Target, a DUF3830 family protein: MRIIRFTEPGSGLDARCELLDAAAPASCNFLWSLAERNARFDAMHAIWTGPEISVPMPSAALPEGMDQPAIPAENATSYPDTGDIVLAYLAAGSTRGLPPGNFYDIGVFYGPGGRLLMPFGWIQANVCARILPEDLAKAQADCRTIRRNGACTFSIELG

Starting minibinder, 71 residues: QDVDLFDLWNFFKGLYKRKKKFAEQMFRFFLKENSDYVDELLERLRRYLKEGEIDEKEYEKMVKFLKKLVR

The predicted pose of the binder on its target:
């Protein structure tokens, strides 16, 4: 069982997540590669999808070479649930309103009612990790702090 | 597209503070397709000025930024 962590200093978020390697292997390898690099991204509370902290990763924001894989549908849903970590992949040129290149997004869903209805339409994303049960209550509270703050910096680390 | 106005405000505020090109591009697309949310943001800016949450100088900067997004 592989564990990654999402940390955010403004809220104190420090959530351990189990990678769902059997259900979403390519997505898990993508997250693991980010964690190995201690990758940091700007993140924000979503406005379209419900109780989500969104970590958008346009091609320009990714480490060299990590903007290349086409991530297949793996354990995909349009309705993420509390504790789900999802990875969305949108191929270059496939969607209006996105910058050039492949587009990736990590979603941390911290409450019920998640729905992946974007301004350009419905998408699916891969449920590829879950917040460990013992970390969930604090993670929910910290994500509500991020919601109040609006924008933040997420770090992805080995667990 | 039905969104929570608290989240809309905080997303706009985040863009204003951080000026992220990607987030700005997607938000422009959203606002052009959902122009009544521009009115919601303007109303919140007016309310925050009245309530003293922002001063007149910041209000004018944020209104200017919003109008530039939707131009």
């Amino acid at each position: 069982m592989r564990i990654i962590r999402f940390t955010e200093p403004g809220s104190g978020l420090d959530a351990r997540c189990e990678l769902l390697d059997a259900a979403a292997p390519a997505s898990c390898n993508f997250l693991w590669s980010l964690a190995e690099r201690n990758a940091r991204f700007d993140a924000m509370h979503a406005i379209w999808t419900g109780p989500e902290i969104s970590v958008p990763m346009p091609s320009a924001a990714l480490p060299e070479g990590m903007d290349q894989p086409a991530i297949p549908a793996e354990n995909a849903t349009s309705y993420p649930d509390t504790g789900d970590i999802v990875l969305a992949y949108l191929a270059a040129g496939s969607t209006r309103g996105l910058p050039p290149g492949n587009f990736y997004d990590i979603g941390v869903f911290y409450g019920p009612g998640g729905r992946l209805l974007m301004p350009f339409g419905w998408i699916q994303a891969n449920v590829c990790a879950r917040i460990l049960p013992e970390d969930l209550a604090k993670a929910q509270a910290d994500c509500r702090t991020i919601r109040r703050n609006g924008a933040c910096t997420f770090s992805i680390e080995l667990g | 597209q039905d969104v929570d106005l608290f989240d809309l405000w905080n997303f706009f505020k985040g863009l204003y503070k951080r000026k992220k090109k990607f987030a700005e591009q997607m938000f422009r697309f959203f606002l052009k397709e959902n122009s009544d949310y521009v009115d919601e943001l303007l109303e919140r800016l007016r309310r925050y000025l009245k309530e003293g949450e922002i001063d007149e100088k910041e209000y004018e900067k944020m209104v200017k930024f919003l109008k530039k997004l939707v131009r």

The site combines a hydrophobic surface (target M44, I47, W48, L98, F103 and M118 to F120) with charged residues, including target D42 and R147. The binder meets it with its N-terminal loop, its first two helices and the loop between them. Structures and outcomes here all come from computational modelling, and none has been measured. Each step is compared with the parent sequence, the best design up to that point.

## Step 1: K20I

K20I is predicted to bind much better. In the loop between the binder's helices, K20 forms a salt bridge with target D42. Isoleucine gives that up, but still packs on D42 and also reaches target M44. Nonpolar contact with the methionine appears to be worth more here than the charge pair. K20I is carried forward.

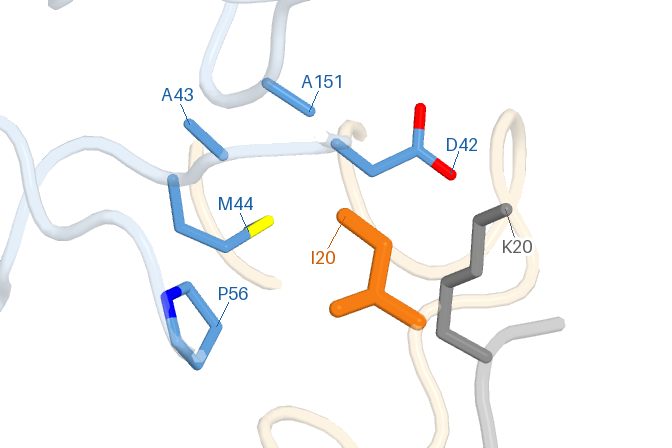
K20I near target D42, A43 and M44, with the old side chain gray, the new one orange and target residues blue. The close-ups each come from a single predicted structure, whose polar contacts are dashed; the text counts only contacts that most of the models share.

## Step 2: G14R and R18Q

With G14R and R18Q, predicted binding is much weaker. Helix 1 glycine 14 only grazes the target, whereas arginine packs on target G150 and A151 and hydrogen bonds to the A43 backbone. Binder Q18 hydrogen bonds to target D42, but loses R18's salt bridge there and its contacts with A151, C152 and T153. Crowding at 14, the lost charge at 18, or both could be responsible.

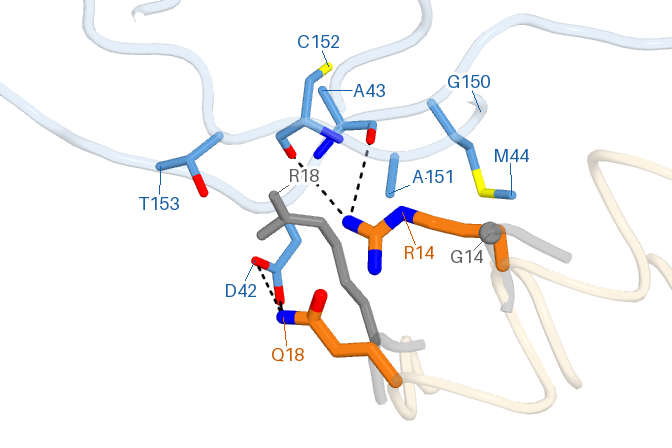
G14R and R18Q with target D42, A43 and G150 to T153.

## Step 3: Q1Y and R18L

The pair Q1Y and R18L is computed to be unfavorable. At the binder's N-terminus, tyrosine keeps glutamine's packing on target W48 and hydrogen bond to the L117 backbone. Leucine 18 still lies against target A151 and C152, but cannot pair with D42 or hydrogen bond to T153. Those polar losses are the likelier cause, though neither substitution is tested alone.

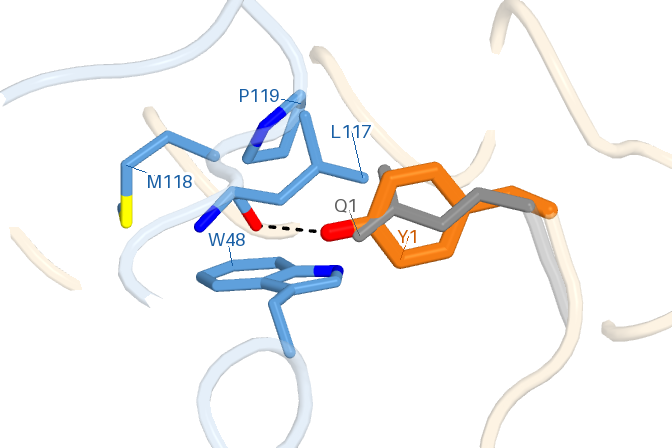
Q1Y beside target W48 and L117 to P119.

## Step 4: K17R

K17R leaves predicted binding essentially unchanged. Neither side chain makes a lasting target contact from this helix 1 position, and the charge is preserved. The parent sequence keeps K17.

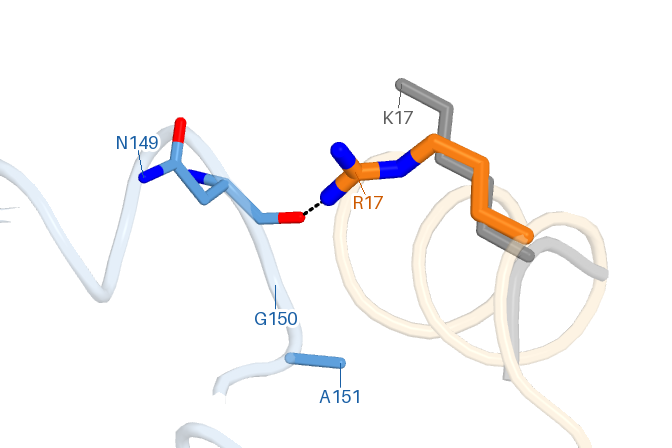
K17R near target N149, G150 and A151.

## Step 5: Q1M and N10D

Combining Q1M and N10D greatly reduces predicted binding. Binder M1 packs on target W48 and L117 but lacks the hydrogen bond to L117. In helix 1, D10 stays against target R148 but loses N10's hydrogen bond to the R147 backbone, and binder F6 comes away from both arginines. Aspartate cannot donate to a backbone carbonyl as asparagine can, which may contribute to the joint effect.

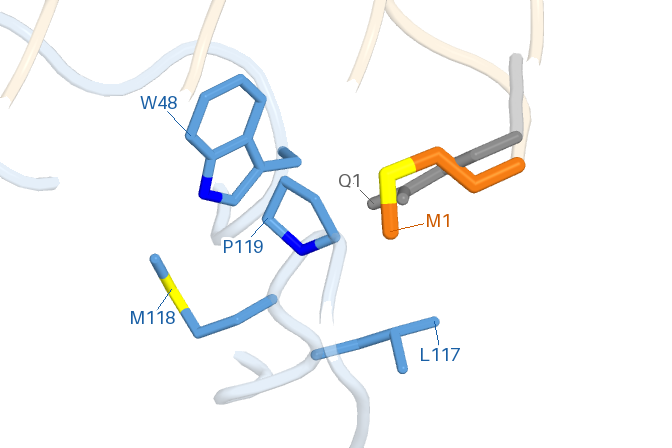
Q1M beside target W48 and L117 to P119.

## Step 6: Q1E and D4F

The design with Q1E and D4F is predicted to bind worse. Binder E1 has no consistent contact, where glutamine engages target W48 and L117. F4, in the same loop, trades aspartate's salt bridge with target R147 for packing on I47, and binder F6 loses target R148. The new packing apparently fails to offset these losses, which cannot be weighed separately.

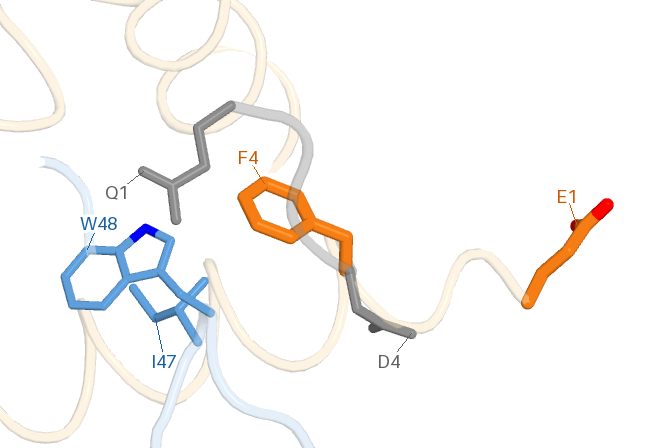
Q1E and D4F near target I47 and W48, with the old binder superposed on the new pose.

## Step 7: M26Q

Predicted binding is about the same with M26Q. From helix 2, methionine packs on target W48, P119 and F120, and glutamine retains W48 and F120. A neutral side chain of similar length seems sufficient here. M26 stays in the parent sequence.

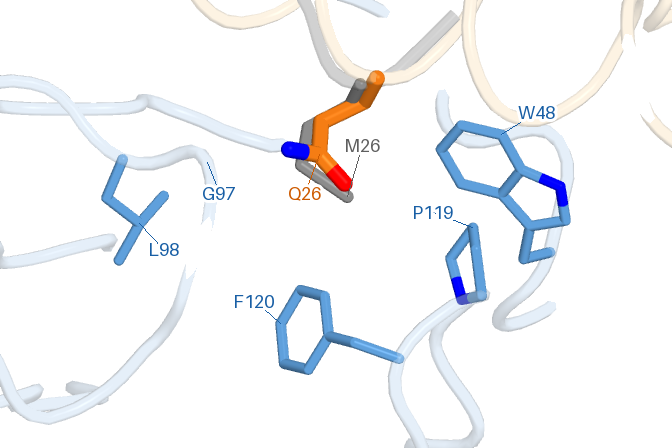
M26Q among target W48, P119 and F120.

## Step 8: F30H

F30H weakens predicted binding. F30, in helix 2, packs on target W48. Histidine does so too and adds a hydrogen bond to it, but binder M26 loses its own W48 contact. The smaller, more polar ring probably suits this hydrophobic patch less well, despite the added bond.

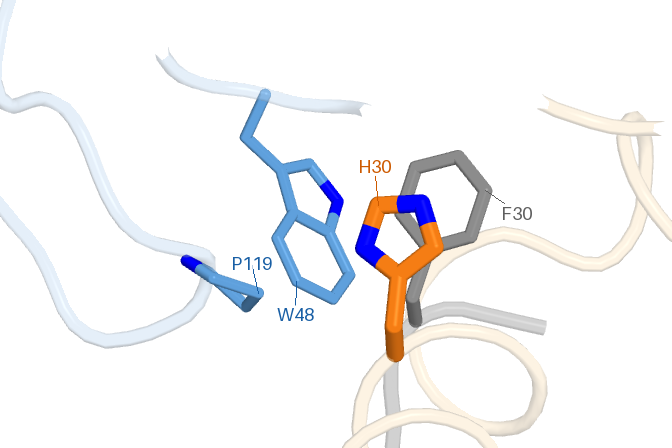
F30H beside target W48 and P119.

## Step 9: K13E

K13E is computed to be unfavorable. The helix 1 lysine hydrogen bonds to the backbone of target R148, while glutamate finds no stable partner. Binder F29 and F30 gain packing elsewhere without making up the difference. The charge reversal may be at fault, since backbone carbonyls favor a positive donor over a carboxylate.

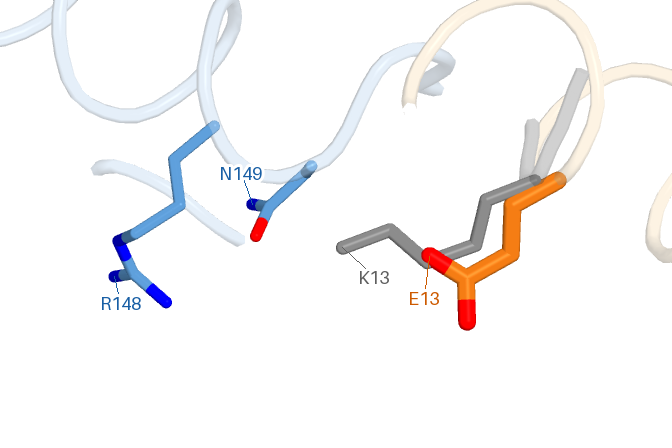
K13E near target R148 and N149.

## Step 10: V3F

V3F is predicted to bind much worse. In the N-terminal loop, valine only brushes target I47 and W48, and phenylalanine only brushes I47. These contacts do not explain so large an effect, though the ring may be hard for the loop to accommodate.

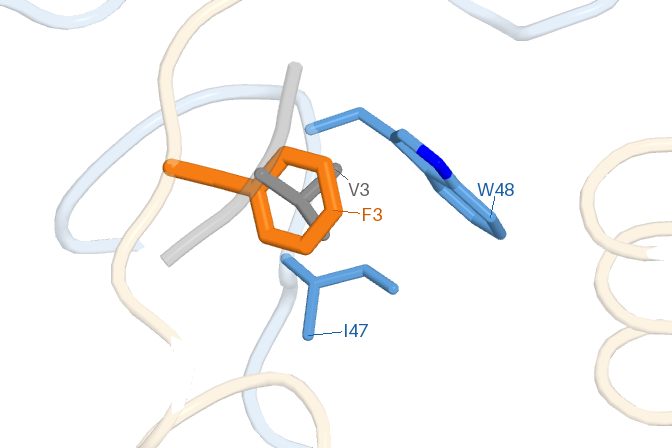
V3F near target I47 and W48.

## Step 11: R18K and F29M

Together, R18K and F29M improve predicted binding. Binder K18 preserves arginine's salt bridge with target D42, hydrogen bond to T153 and packing on A151 and C152, and also packs on D42. In helix 2, the parent's F29 rests on target P119, while the more flexible methionine also reaches R96 and F120. Binder Q1, I20 and F22 gain contacts too. Neither substitution can be credited alone, and both join the parent sequence.

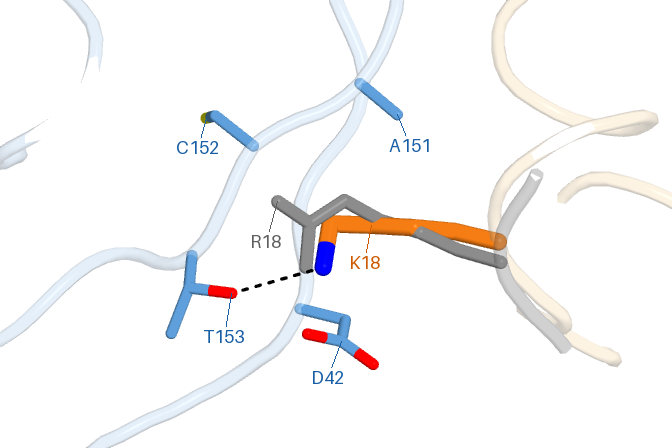
R18K with target D42, A151, C152 and T153.

## Step 12: F27L

F27L makes no appreciable difference to predicted binding. Phenylalanine packs on target I47 from helix 2, whereas leucine barely reaches I47 and W48, so the ring seems dispensable. Binder K13 also loses its hydrogen bond, suggesting that the cost of K13E involves more than that bond. F27 is retained.

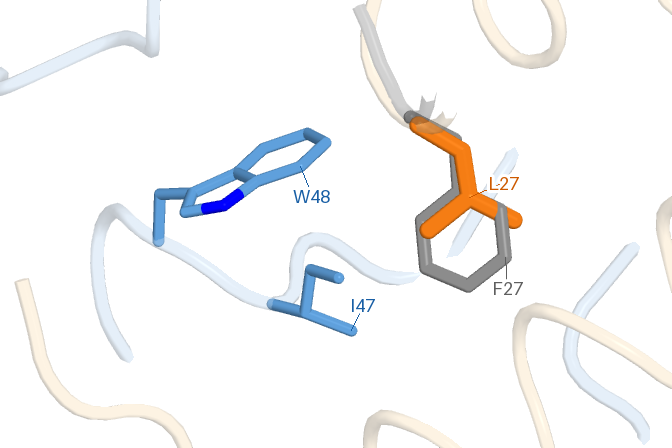
F27L beside target I47 and W48.

## Step 13: L15K and M26K

With L15K and M26K, predicted binding is far weaker. In the parent sequence, helix 1 residue L15 packs on target M44, and M26 lies against target W48 and M118 to F120. The variant cannot be placed reliably, so its contacts are unknown. Burying charge against these hydrophobic surfaces is a plausible cause, at either position or both.

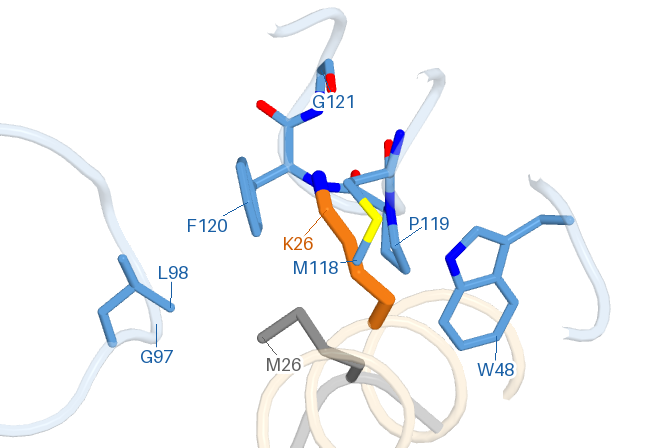
M26K near target W48 and M118 to F120, with the variant superposed on the earlier design's pose.

## Step 14: Q25N and F30W

Q25N with F30W leaves predicted binding about level. In helix 2, Q25 skims target G97 to P99, while asparagine hydrogen bonds to the G97 backbone. Binder W30 keeps the packing on target W48 and adds P119, suggesting room for a larger aromatic ring. Binder K13 and L15 lose their contacts, perhaps offsetting these gains. Neither substitution is kept.

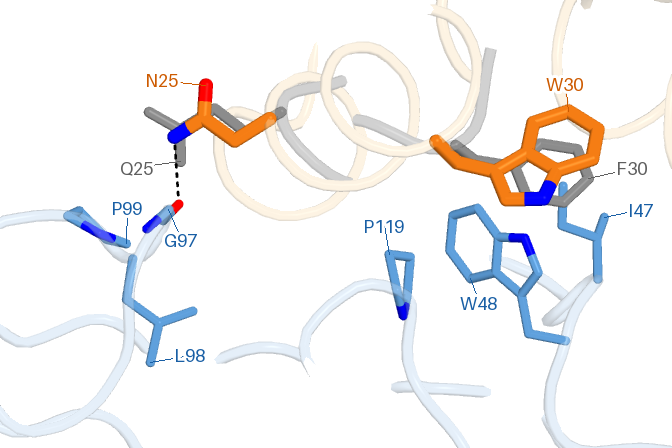
F30W and Q25N with target W48, G97 and P119.

## Step 15: K18A and F22H

Predicted binding is reduced by K18A and F22H. Alanine 18 has only a faint contact with target A151, and loses D42, C152 and T153. In helix 2, F22 packs on target P56, L98, F103 and M118. Histidine keeps only P56 of these and shifts toward P58 and P99. Either the missing salt bridge or the more polar ring could account for the decline.

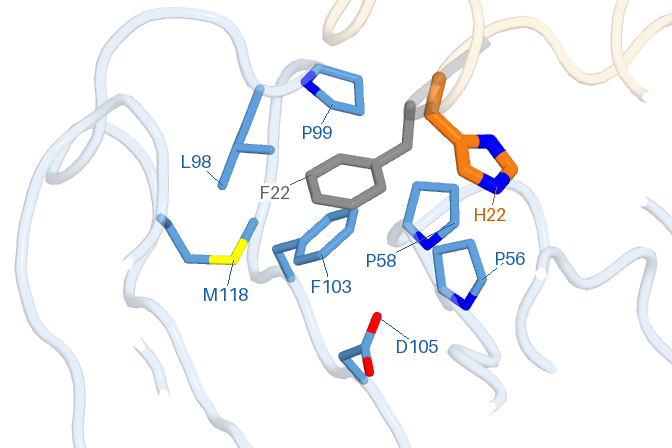
F22H among target P56, P58, L98, P99, F103 and M118.

## Step 16: Q25T and F27I

For Q25T and F27I, predicted binding is effectively unchanged. Binder T25 packs on target G97, which glutamine hardly meets. I27 gives up phenylalanine's packing on target I47 and just grazes W48. As in steps 12 and 14, these helix 2 positions appear tolerant. The parent sequence stands.

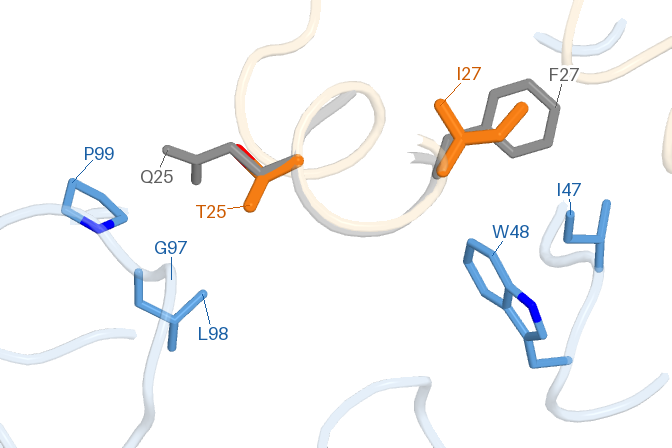
Q25T and F27I with target I47, W48 and G97.

## Step 17: N10Y and G14F

N10Y with G14F is predicted to bind far worse. Binder N10 packs on target R148, but tyrosine makes only slight contact with R147 and R148. F14 presses on target G150 and A151, while binder K13, L15 and K18 lose contacts. As in step 2, bulk at 14 may displace helix 1, although both steps include another substitution.

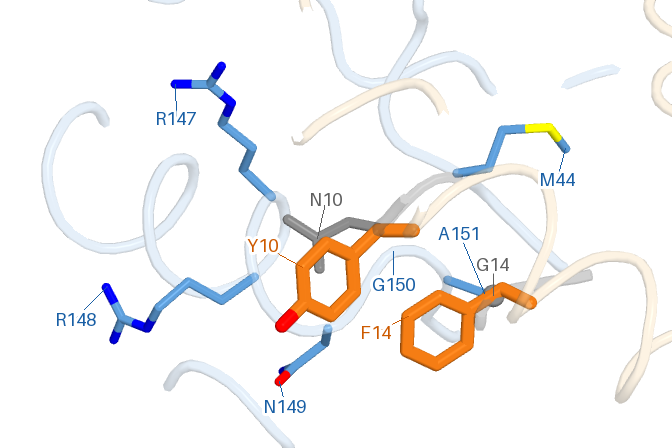
G14F and N10Y beside target R147 to A151.

## What the target wants

The best design comes from step 11 and carries R18K, K20I and F29M. It is predicted to bind much better than the starting design, and its interface is modelled with confidence.

Final sequence: QDVDLFDLWNFFKGLYKKKIKFAEQMFRMFLKENSDYVDELLERLRRYLKEGEIDEKEYEKMVKFLKKLVR

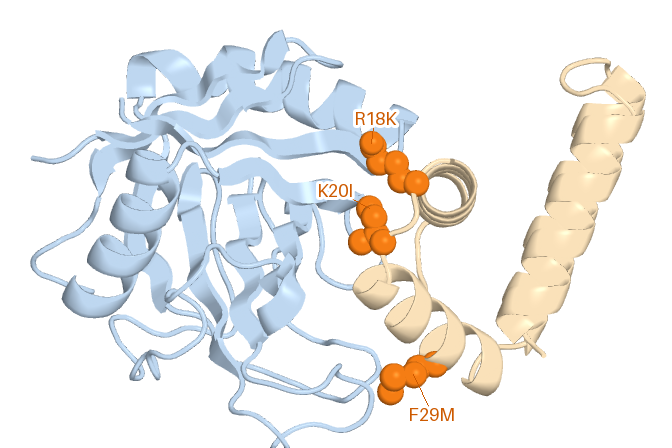
The final complex, with the target pale blue, the binder pale orange and the side chains that differ from the start as orange spheres.

The predictions favor nonpolar binder side chains over the target's hydrophobic surface. Isoleucine at 20, against target M44, is the clearest gain. Binder F11 and L15 also cover M44, F22 sits against target L98 and F103, and M26, M29 and a large aromatic at 30 cover target W48, P119 and F120.

Around this patch, they favor a long, positive side chain at binder position 18 for target D42, and lysine over glutamate at 13. Binder D4 and D7 pair with target R147, and Q1 and N10 are best kept, though the evidence for 1, 4, 10 and 18 comes from paired substitutions, and 7 is never varied. Binder positions 17, 25 and 27 tolerate the changes tried, and 26 accepts glutamine.

The predictions disfavor phenylalanine at binder position 3 and histidine at 30. On evidence from paired changes, they also argue against bulk at 14, histidine at 22 and lysines at 15 and 26.